Substitutions in a nanobody designed against RelE

The target is the addiction module toxin RelE from Pseudomonadota.

Target sequence: MKLIWTPEAEKDRLDVLDYIAVDDPAAALRMNRVFQLAAERAATFPMAARAGDVPGTRELIPHPHYRLVYQIKGEAVWILGIIHTARQWPPAGDGTS

Starting nanobody, numbered sequentially along the chain: DVQLVESGGGVVQPGGSLRLSCVASGYIVEYNLQGWYRQAPGKEREKVAHIAPFGETEYADSAKGRFTISRDESKNTVYLQMNSLRPEDTAAYYCRALLMSNYREYWGQGTLVTVSS

Predicted structure:
């Protein structure tokens, strides 16, 4: 399938790399490749990943610290964001998600 | 910076209709989750509806069949069309966004809806 990164997901990608590069520029380059390969795997096998916390989304965990959130729309896989794995869906008010 | 600004509240008679608007800035509505929540005086805040990335919707039982959540991506705006309004729909209505990029929630300041004769 086609692979599309939203502008917001591209910003996430750059923010993670900048964070890592402060201490270890070579590790930032390796993480960039990890993200790219994971996104390409999602485009190749879009149904293999687990369901995400938001309905209609799926999540890949290409690294212990990061999740890629994506959705299948039409003939494309859309990368919606990169989230730190410790981040949880925030609770809403009573009886809501 | 993320900002949500609601409008469209007011006073309406039972059986009437209102359309609420939530203008978003700092993110793209189509790629993220938005919802409408409400809080009546003395009550807990409750979900009314949400719209997921690319448009899948979900409604609370109290809203099904009467309310419709939608988006206009060209205006980066989320709507709640409220039909067949009842006095128990009287509440402050809040727009909520949940961003896929950081799993953070953002809220507007609310708009007041009063349904009374």
């Amino acid at each position: 399938m086609k692979l599309i990164w939203t502008p917001e997901a591209e910003k996430d990608r750059l923010d993670v790399l900048d964070y890592i590069a402060v201490d270890d520029p070579a590790a930032a380059l390796r993480m960039n490749r990890v993200f790219q390969l994971a996104a390409e795997r999602a485009a190749t096998f879009p149904m293999a990943a687990r369901a995400g916390d938001v309905p209609g989304t799926r999540e890949l965990i290409p690294h212990p610290h990061y999740r890629l959130v994506y959705q299948i729309k039409g003939e494309a896989v859309w990368i919606l964001g990169i989230i730190h794995t410790a981040r949880q869906w925030p609770p809403a008010g009573d009886g809501t998600s | 910076d993320v900002q949500l600004v609601e409008s469209g509240g007011g006073v309406v008679q039972p059986g009437g209709s209102l359309r609420l608007s939530c203008v978003a800035s700092g993110y793209i509505v189509e790629y993220n989750l938005q919802g409408w929540y409400r809080q009546a005086p003395g009550k807990e805040r409750e979900k009314v509806a949400h719209i997921a990335p690319f448009g899948e919707t979900e409604y609370a039982d109290s809203a099904k069949g009467r309310f419709t959540i939608s988006r206009d991506e060209s205006k980066n705006t989320v709507y709640l069309q409220m039909n067949s309004l009842r006095p128990e729909d009287t509440a402050a209505y809040y727009c909520r966004a949940l961003l896929m990029s950081n799993y953070r929630e953002y809220w507007g300041q609310g708009t007041l809806v009063t349904v009374s004769s």

All structures and effects on binding come from structure prediction and are presumably reasonable estimates, but none has been measured.

The first trial makes Tyr103Ile and Arg104Lys in the binder's CDR3, and predicted binding is much weaker than for the baseline, the best design so far. Tyr103 hydrogen bonds to target Glu59 and packs against Ile83, Arg87 and Trp89, while Arg104 lies near the like charge of Arg87. Isoleucine lacks the ring and hydroxyl, and lysine keeps the positive charge. The variant has no reliable pose, and the two effects cannot be separated.

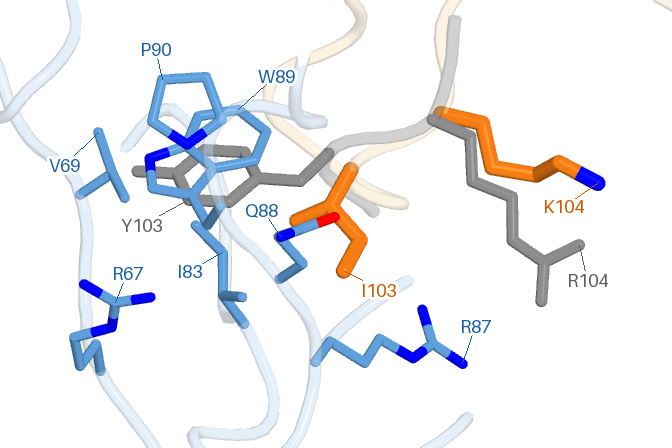
Tyr103Ile and Arg104Lys near target Ile83, Arg87 and Trp89, with old side chains in gray, new ones in orange and target residues in blue. Here and below, any dashes link polar atoms that lie close in one sampled model; the description keeps to bonds found in a majority of the models.

Combining Tyr27Phe and Asn32Tyr in CDR1 with Phe54Pro in CDR2 greatly weakens predicted binding. In the baseline, Tyr27 only grazes target Glu8, Asn32 hydrogen bonds to it, and Phe54 rests on target Gln71, Lys73, Trp78 and Leu80. The model cannot place the variant with confidence, and any of the three substitutions could be responsible.

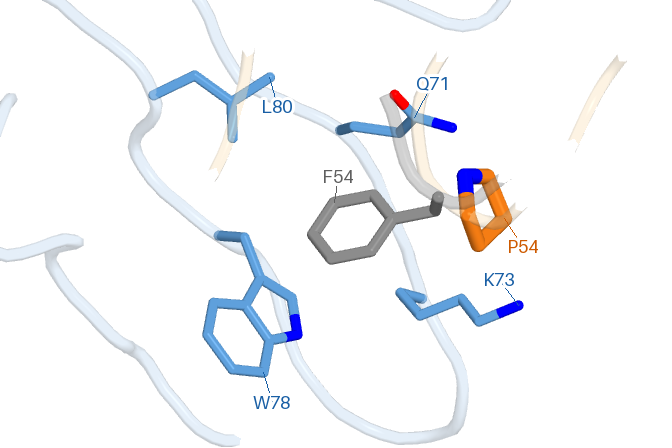
Phe54Pro, overlaid on the earlier pose, with target Gln71, Lys73, Trp78 and Leu80.

With Phe54Gln alone, predicted binding is much weaker. The phenyl ring covers a strand surface where target Trp78 and Leu80 adjoin the aliphatic parts of Gln71 and Lys73. A flexible, polar amide is probably a poor substitute there, and no dependable pose emerges.

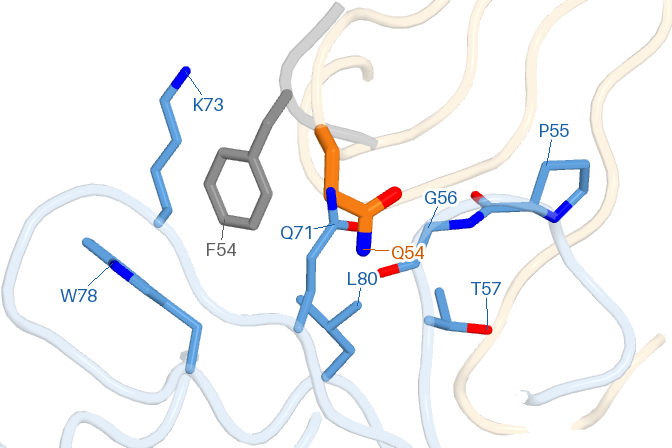
Phe54Gln, overlaid on the earlier pose, with target Gln71, Lys73, Trp78 and Leu80.

The next trial pairs Phe54Gly with Leu98Ile and gives far weaker predicted binding. Glycine removes the ring altogether, while isoleucine moves the branch point of a CDR3 side chain that sits against target Trp89 and Pro90. The pose is uncertain, and the lost ring may be explanation enough.

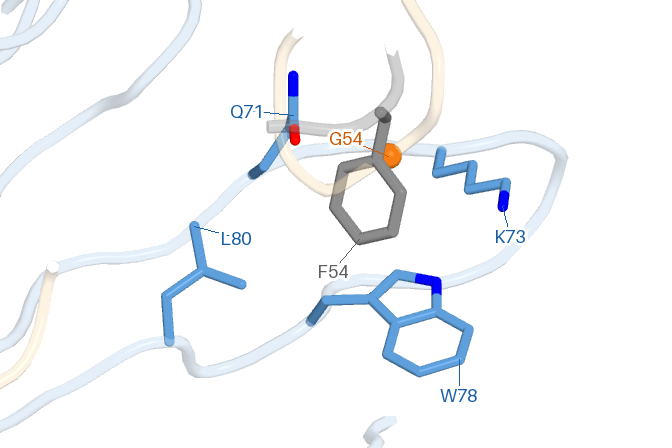
Phe54Gly beside target Gln71, Lys73, Trp78 and Leu80.

Asn32Val and Asn102Leu together make predicted binding much weaker. Valine cannot reproduce the side-chain hydrogen bond from Asn32 to target Glu8. Asn102, in CDR3, bonds to target Arg87 through its backbone, which leucine could in principle still do, but the variant adopts no clear pose in which to check this.

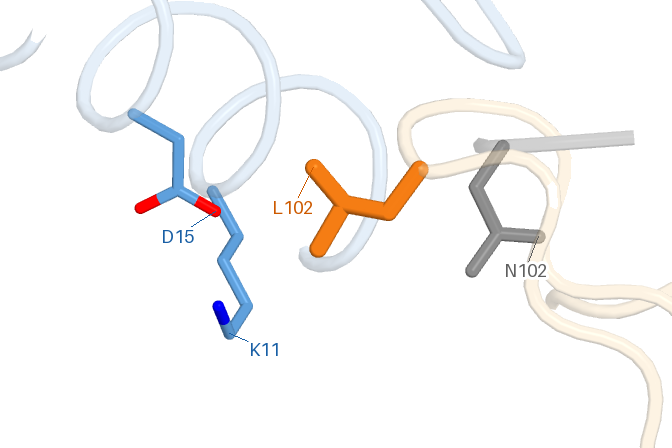
Asn102Leu near target Lys11 and Asp15.

For Phe54Ala, predicted binding is far weaker. Alanine is nonpolar but too short to span target Trp78 and Leu80, and the binder's placement becomes unreliable. Taken with the glutamine result, this suggests that the position needs a large hydrophobic surface.

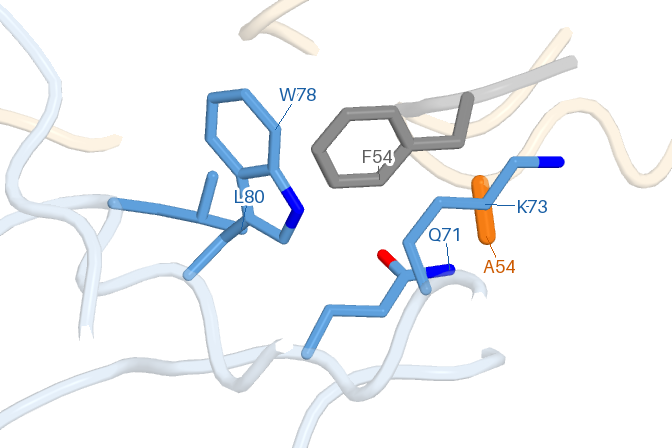
Phe54Ala, overlaid on the earlier pose, with target Gln71, Lys73, Trp78 and Leu80.

Ile28Thr in CDR1 and Ala52Tyr in CDR2 give stronger predicted binding, and both enter the baseline. Thr28 gives up packing on target Pro7 and Glu8, but keeps the backbone hydrogen bond to Glu8 and adds a second bond. Where Ala52 hardly reaches target Pro55, tyrosine lies against both Val54 and Pro55, plausibly covering a hydrophobic loop surface. Elsewhere, binder Arg96 gains a salt bridge to target Asp94, and Arg104 no longer crowds target Arg87. Binder Asn32 loses its bond to Glu8, and Glu105 its contact with target Pro90. This trial cannot divide the gain between the two substitutions.

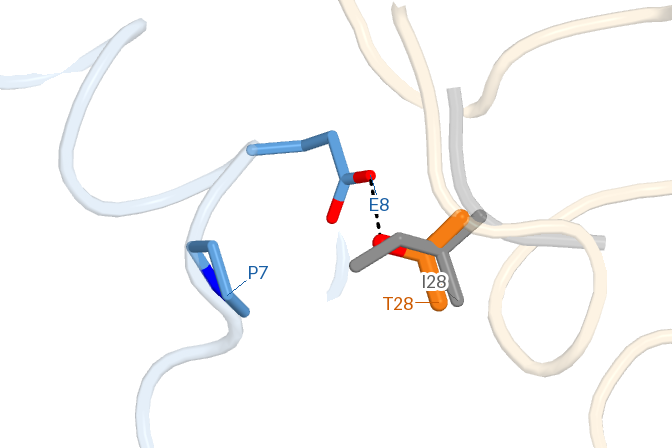
Ile28Thr beside target Pro7 and Glu8.

With His50Met, Tyr52Lys and Tyr103Arg, predicted binding is much weaker. These remove three rings: His50 against target Thr96, Tyr52 against Val54 and Pro55, and Tyr103, now against Asp53, Val54 and Ile83. Arginine might be expected to pair with target Glu59, but no trustworthy pose forms. The two new charges may suit these partly hydrophobic surfaces poorly.

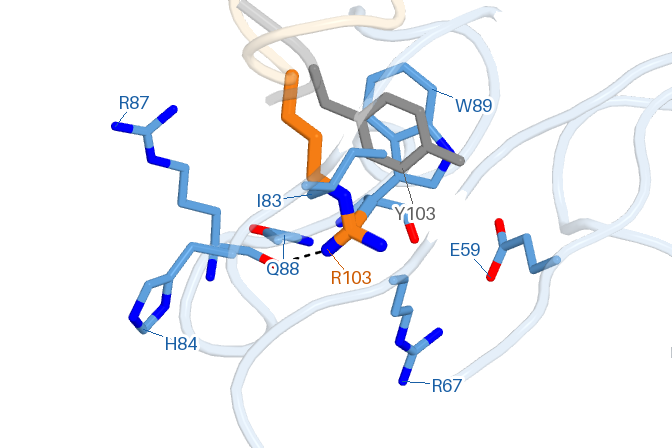
Tyr103Arg near target Glu59, Ile83, Arg87 and Trp89.

Tyr103Phe, which removes only a hydroxyl, makes predicted binding far weaker. The ring still packs, on target Val54, Ile83 and Trp89, but the hydrogen bond to Glu59 is gone. Binder Ser101 also loses its bond to target Asp12, and Asn102 its bonds to the backbone of target Ile82 and His84. The hydroxyl therefore appears to help position this whole stretch of CDR3.

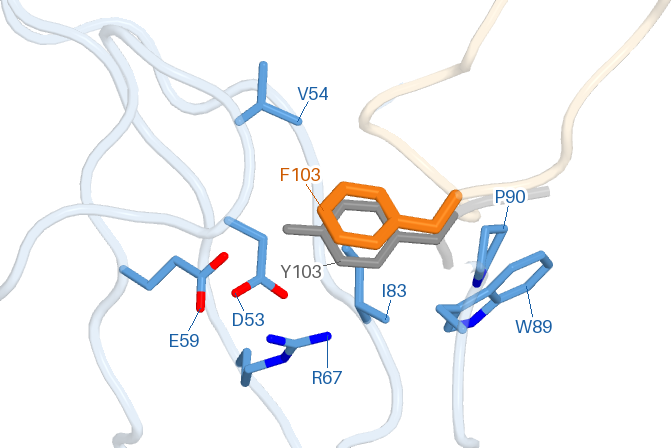
Tyr103Phe among target Val54, Glu59, Ile83 and Trp89.

Predicted binding is much weaker when Leu98Phe, Ser101Tyr and Tyr103Lys are combined. Larger rings replace the leucine against target Trp89 and the small serine bonded to Asp12, while lysine replaces the tyrosine bonded to Glu59. The pose is unresolved. Crowding is possible, although the loss of Tyr103 could account for the result by itself.

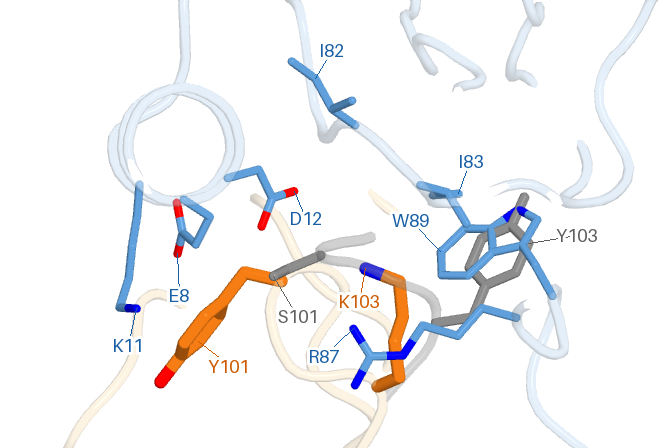
Tyr103Lys and Ser101Tyr near target Asp12, Ile82, Ile83 and Trp89.

A trial of Tyr52Asp, Leu98Thr and Asn102Phe yields far weaker predicted binding. Aspartate puts a short, charged group where tyrosine covers target Val54 and Pro55, and threonine offers Trp89 less nonpolar surface. Phenylalanine replaces an asparagine that contacts target Ile82, His84 and Arg87. With no credible pose, the substitutions cannot be judged individually.

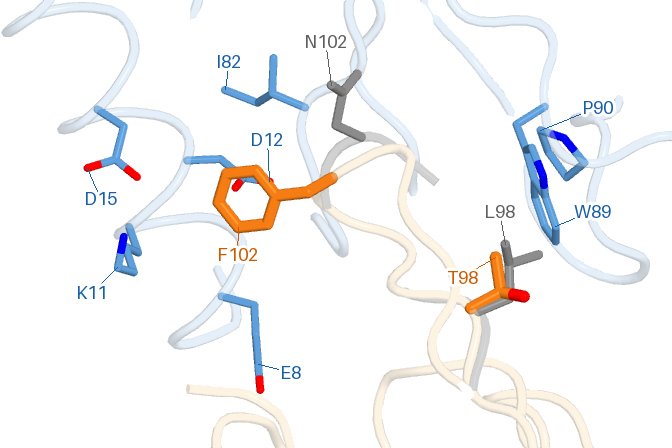
Asn102Phe and Leu98Thr, overlaid on the earlier pose, near target Asp12, Ile82 and Trp89.

Asn32Tyr with Arg96Tyr sharply weakens predicted binding. Asn32 makes only marginal contact with target Glu8 in this baseline, so tyrosine may simply be too bulky there. Replacing Arg96 in CDR3 removes the charge needed for its salt bridge to target Asp94. The model finds no convincing placement to distinguish these possibilities.

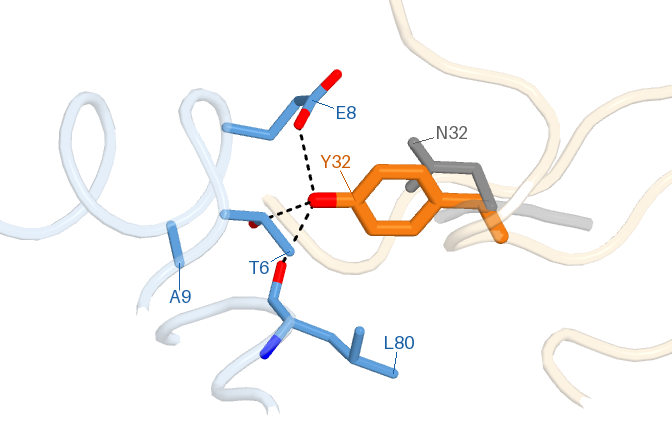
Asn32Tyr near target Thr6, Glu8 and Leu80.

With the single CDR2 substitution Pro53His, predicted binding is much weaker, and the pose is indeterminate. Proline packs on target Leu80 and restricts the backbone between binder Tyr52 and Phe54. The larger, more polar histidine may both fit poorly and loosen the loop that presents those two rings.

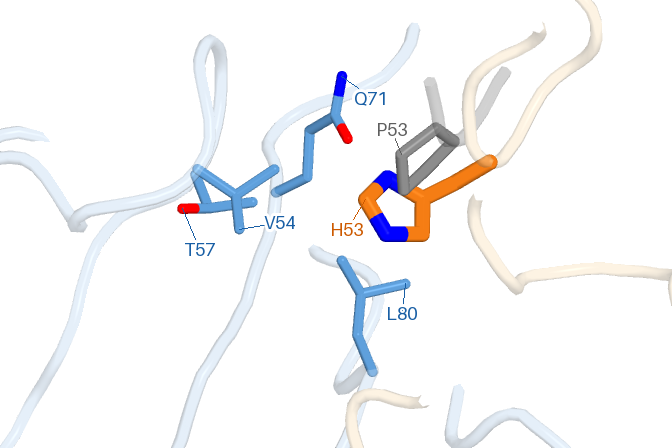
Pro53His near target Val54, Thr57, Gln71 and Leu80.

Thr28Pro and Tyr103Val lead to far weaker predicted binding. Proline has neither a backbone NH nor a hydroxyl, and position 28 loses both bonds to target Glu8 along with any persistent contact. The binder takes a different pose, with Val103 against target Leu17, Ala28, Leu29 and Asn32, which suggests that the original site no longer holds it.

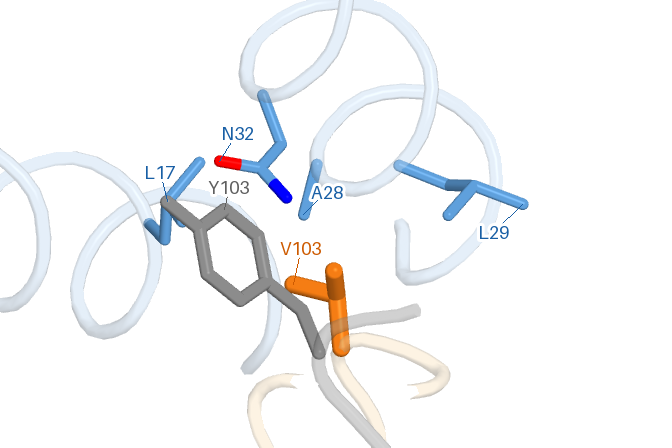
Tyr103Val, with the old binder overlaid on the new pose, near target Leu17, Ala28, Leu29 and Asn32.

Glu105Ser in CDR3 leaves predicted binding essentially unchanged and is not carried forward. Serine turns a like-charge approach to target Asp94 into a hydrogen bond, and binder Tyr103 gains contact with target Val69. These gains may be offset by the loss of contacts from binder Tyr31, Ser101 and Asn102 to target Pro7, Asp12 and Ile82, respectively.

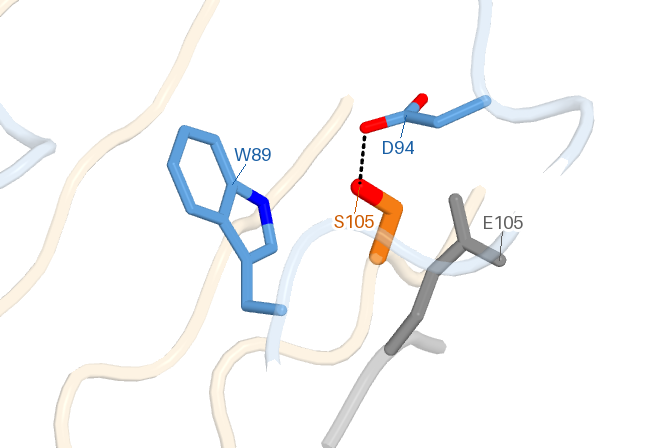
Glu105Ser beside target Trp89 and Asp94.

When Asn102Phe is made alone, predicted binding is stronger, and the substitution joins the baseline. The backbone hydrogen bond to target Ile82 remains, while the bonds to His84 and Arg87 give way to ring packing on Asp12, Val16, Ile82, Ile83 and His84. Filling this space between helix and strand apparently outweighs those losses, as well as the loss of the binder's Arg96 salt bridge and its Tyr31 contact with target Pro7. The earlier result with Phe102 thus probably reflects the accompanying Tyr52Asp and Leu98Thr.

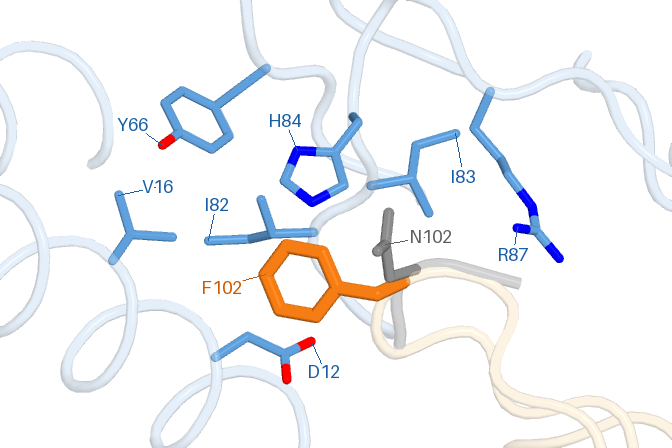
Asn102Phe among target Asp12, Val16, Ile82, Ile83 and His84.

Thr28Ile, Glu30Arg and Glu56Asp together strengthen predicted binding, and all three are kept. The restored isoleucine retains the backbone bond to target Glu8 and trades threonine's extra bond for packing, while binder Tyr31 gains contact with target Leu80. Positions 30 in CDR1 and 56 in CDR2 make no lasting target contact before or after, so the contacts do not clearly explain the gain. The reversion does suggest that Tyr52 is the more useful member of the earlier pair.

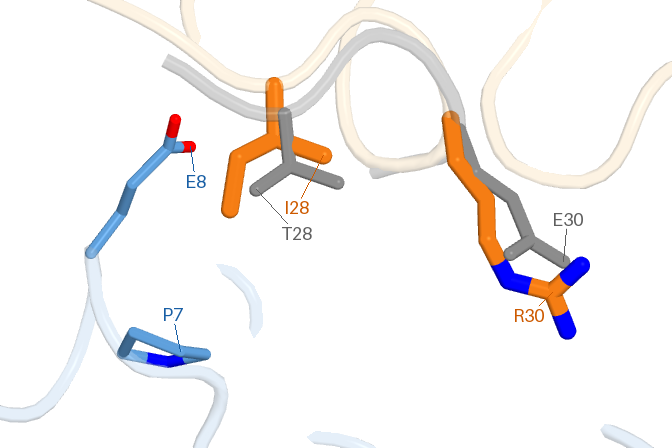
Thr28Ile and Glu30Arg near target Pro7 and Glu8.

Under Phe102Leu, predicted binding is much weaker. Leucine keeps the backbone bond to target Ile82 but none of the ring's packing on Asp12, Val16, Ile82, Ile83 and Trp89, and binder Met100 loses contact with target Val69. Hydrophobicity alone seems insufficient without the reach and flat face of the ring.

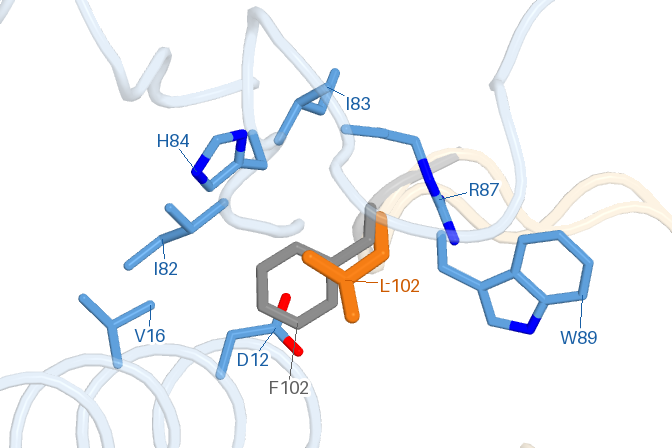
Phe102Leu among target Asp12, Val16, Ile82, Ile83 and Trp89.

Ile28Tyr, Leu33Met and Met100Val produce far weaker predicted binding. Tyr28 keeps the backbone bond to target Glu8 and adds packing on Pro7, but Met33 in CDR1 and the shorter Val100 in CDR3 both lose target Val54, although valine picks up Trp89. The pose shifts, taking binder Tyr52 off Val54 and Phe102 off Asp12 and Val16. Uncovering Val54 is a plausible cause, but no single substitution is isolated.

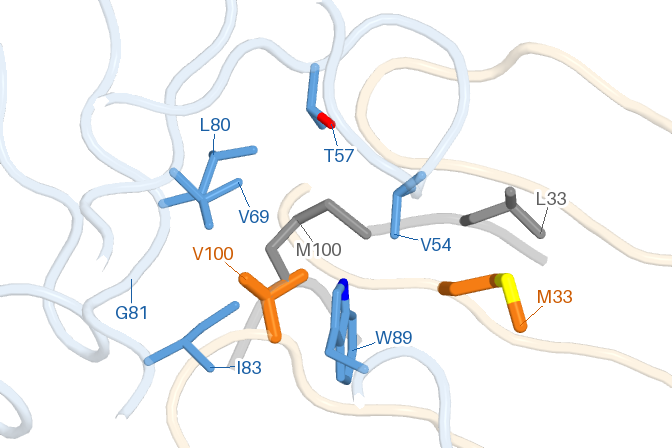
Met100Val and Leu33Met near target Val54, Val69, Leu80 and Trp89.

The best design carries Glu30Arg, Ala52Tyr, Glu56Asp and Asn102Phe. Its predicted binding is much stronger than that of the starting nanobody, and its interface is modelled with confidence.

Final sequence: DVQLVESGGGVVQPGGSLRLSCVASGYIVRYNLQGWYRQAPGKEREKVAHIYPFGDTEYADSAKGRFTISRDESKNTVYLQMNSLRPEDTAAYYCRALLMSFYREYWGQGTLVTVSS

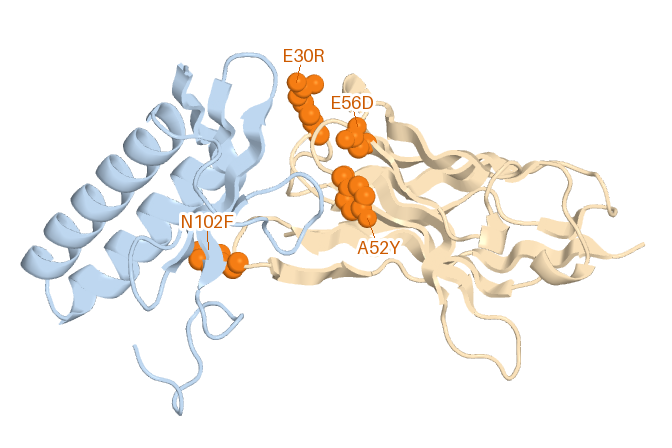
The final complex, with the target in pale blue, the binder in pale orange and side chains that differ from the start as orange spheres.

The predictions favor a binder that covers the target's strands and adjoining loops with aromatic side chains. Position 54 suits phenylalanine over target Trp78 and Leu80, and position 102 suits phenylalanine against Val16, Ile82 and Ile83. Position 103 needs tyrosine, including its hydroxyl for target Glu59. Tyrosine at 52 appears useful over target Val54 and Pro55, though it is never tested alone. Binder Tyr31, Leu33, Pro53 and Met100 complete the nonpolar cover, while the backbone of Ile28 and the side chains of Asn32 and Ser101 bond to the target helix at Glu8 and Asp12.

The predictions argue against small or polar residues at 54, leucine at 102, histidine at 53 and loss of the hydroxyl at 103. Charges at 52 or 103 appear only in combinations with much weaker predicted binding, so they are suspect but not individually tested. Relieving the like-charge contact at position 105 brings no net predicted gain.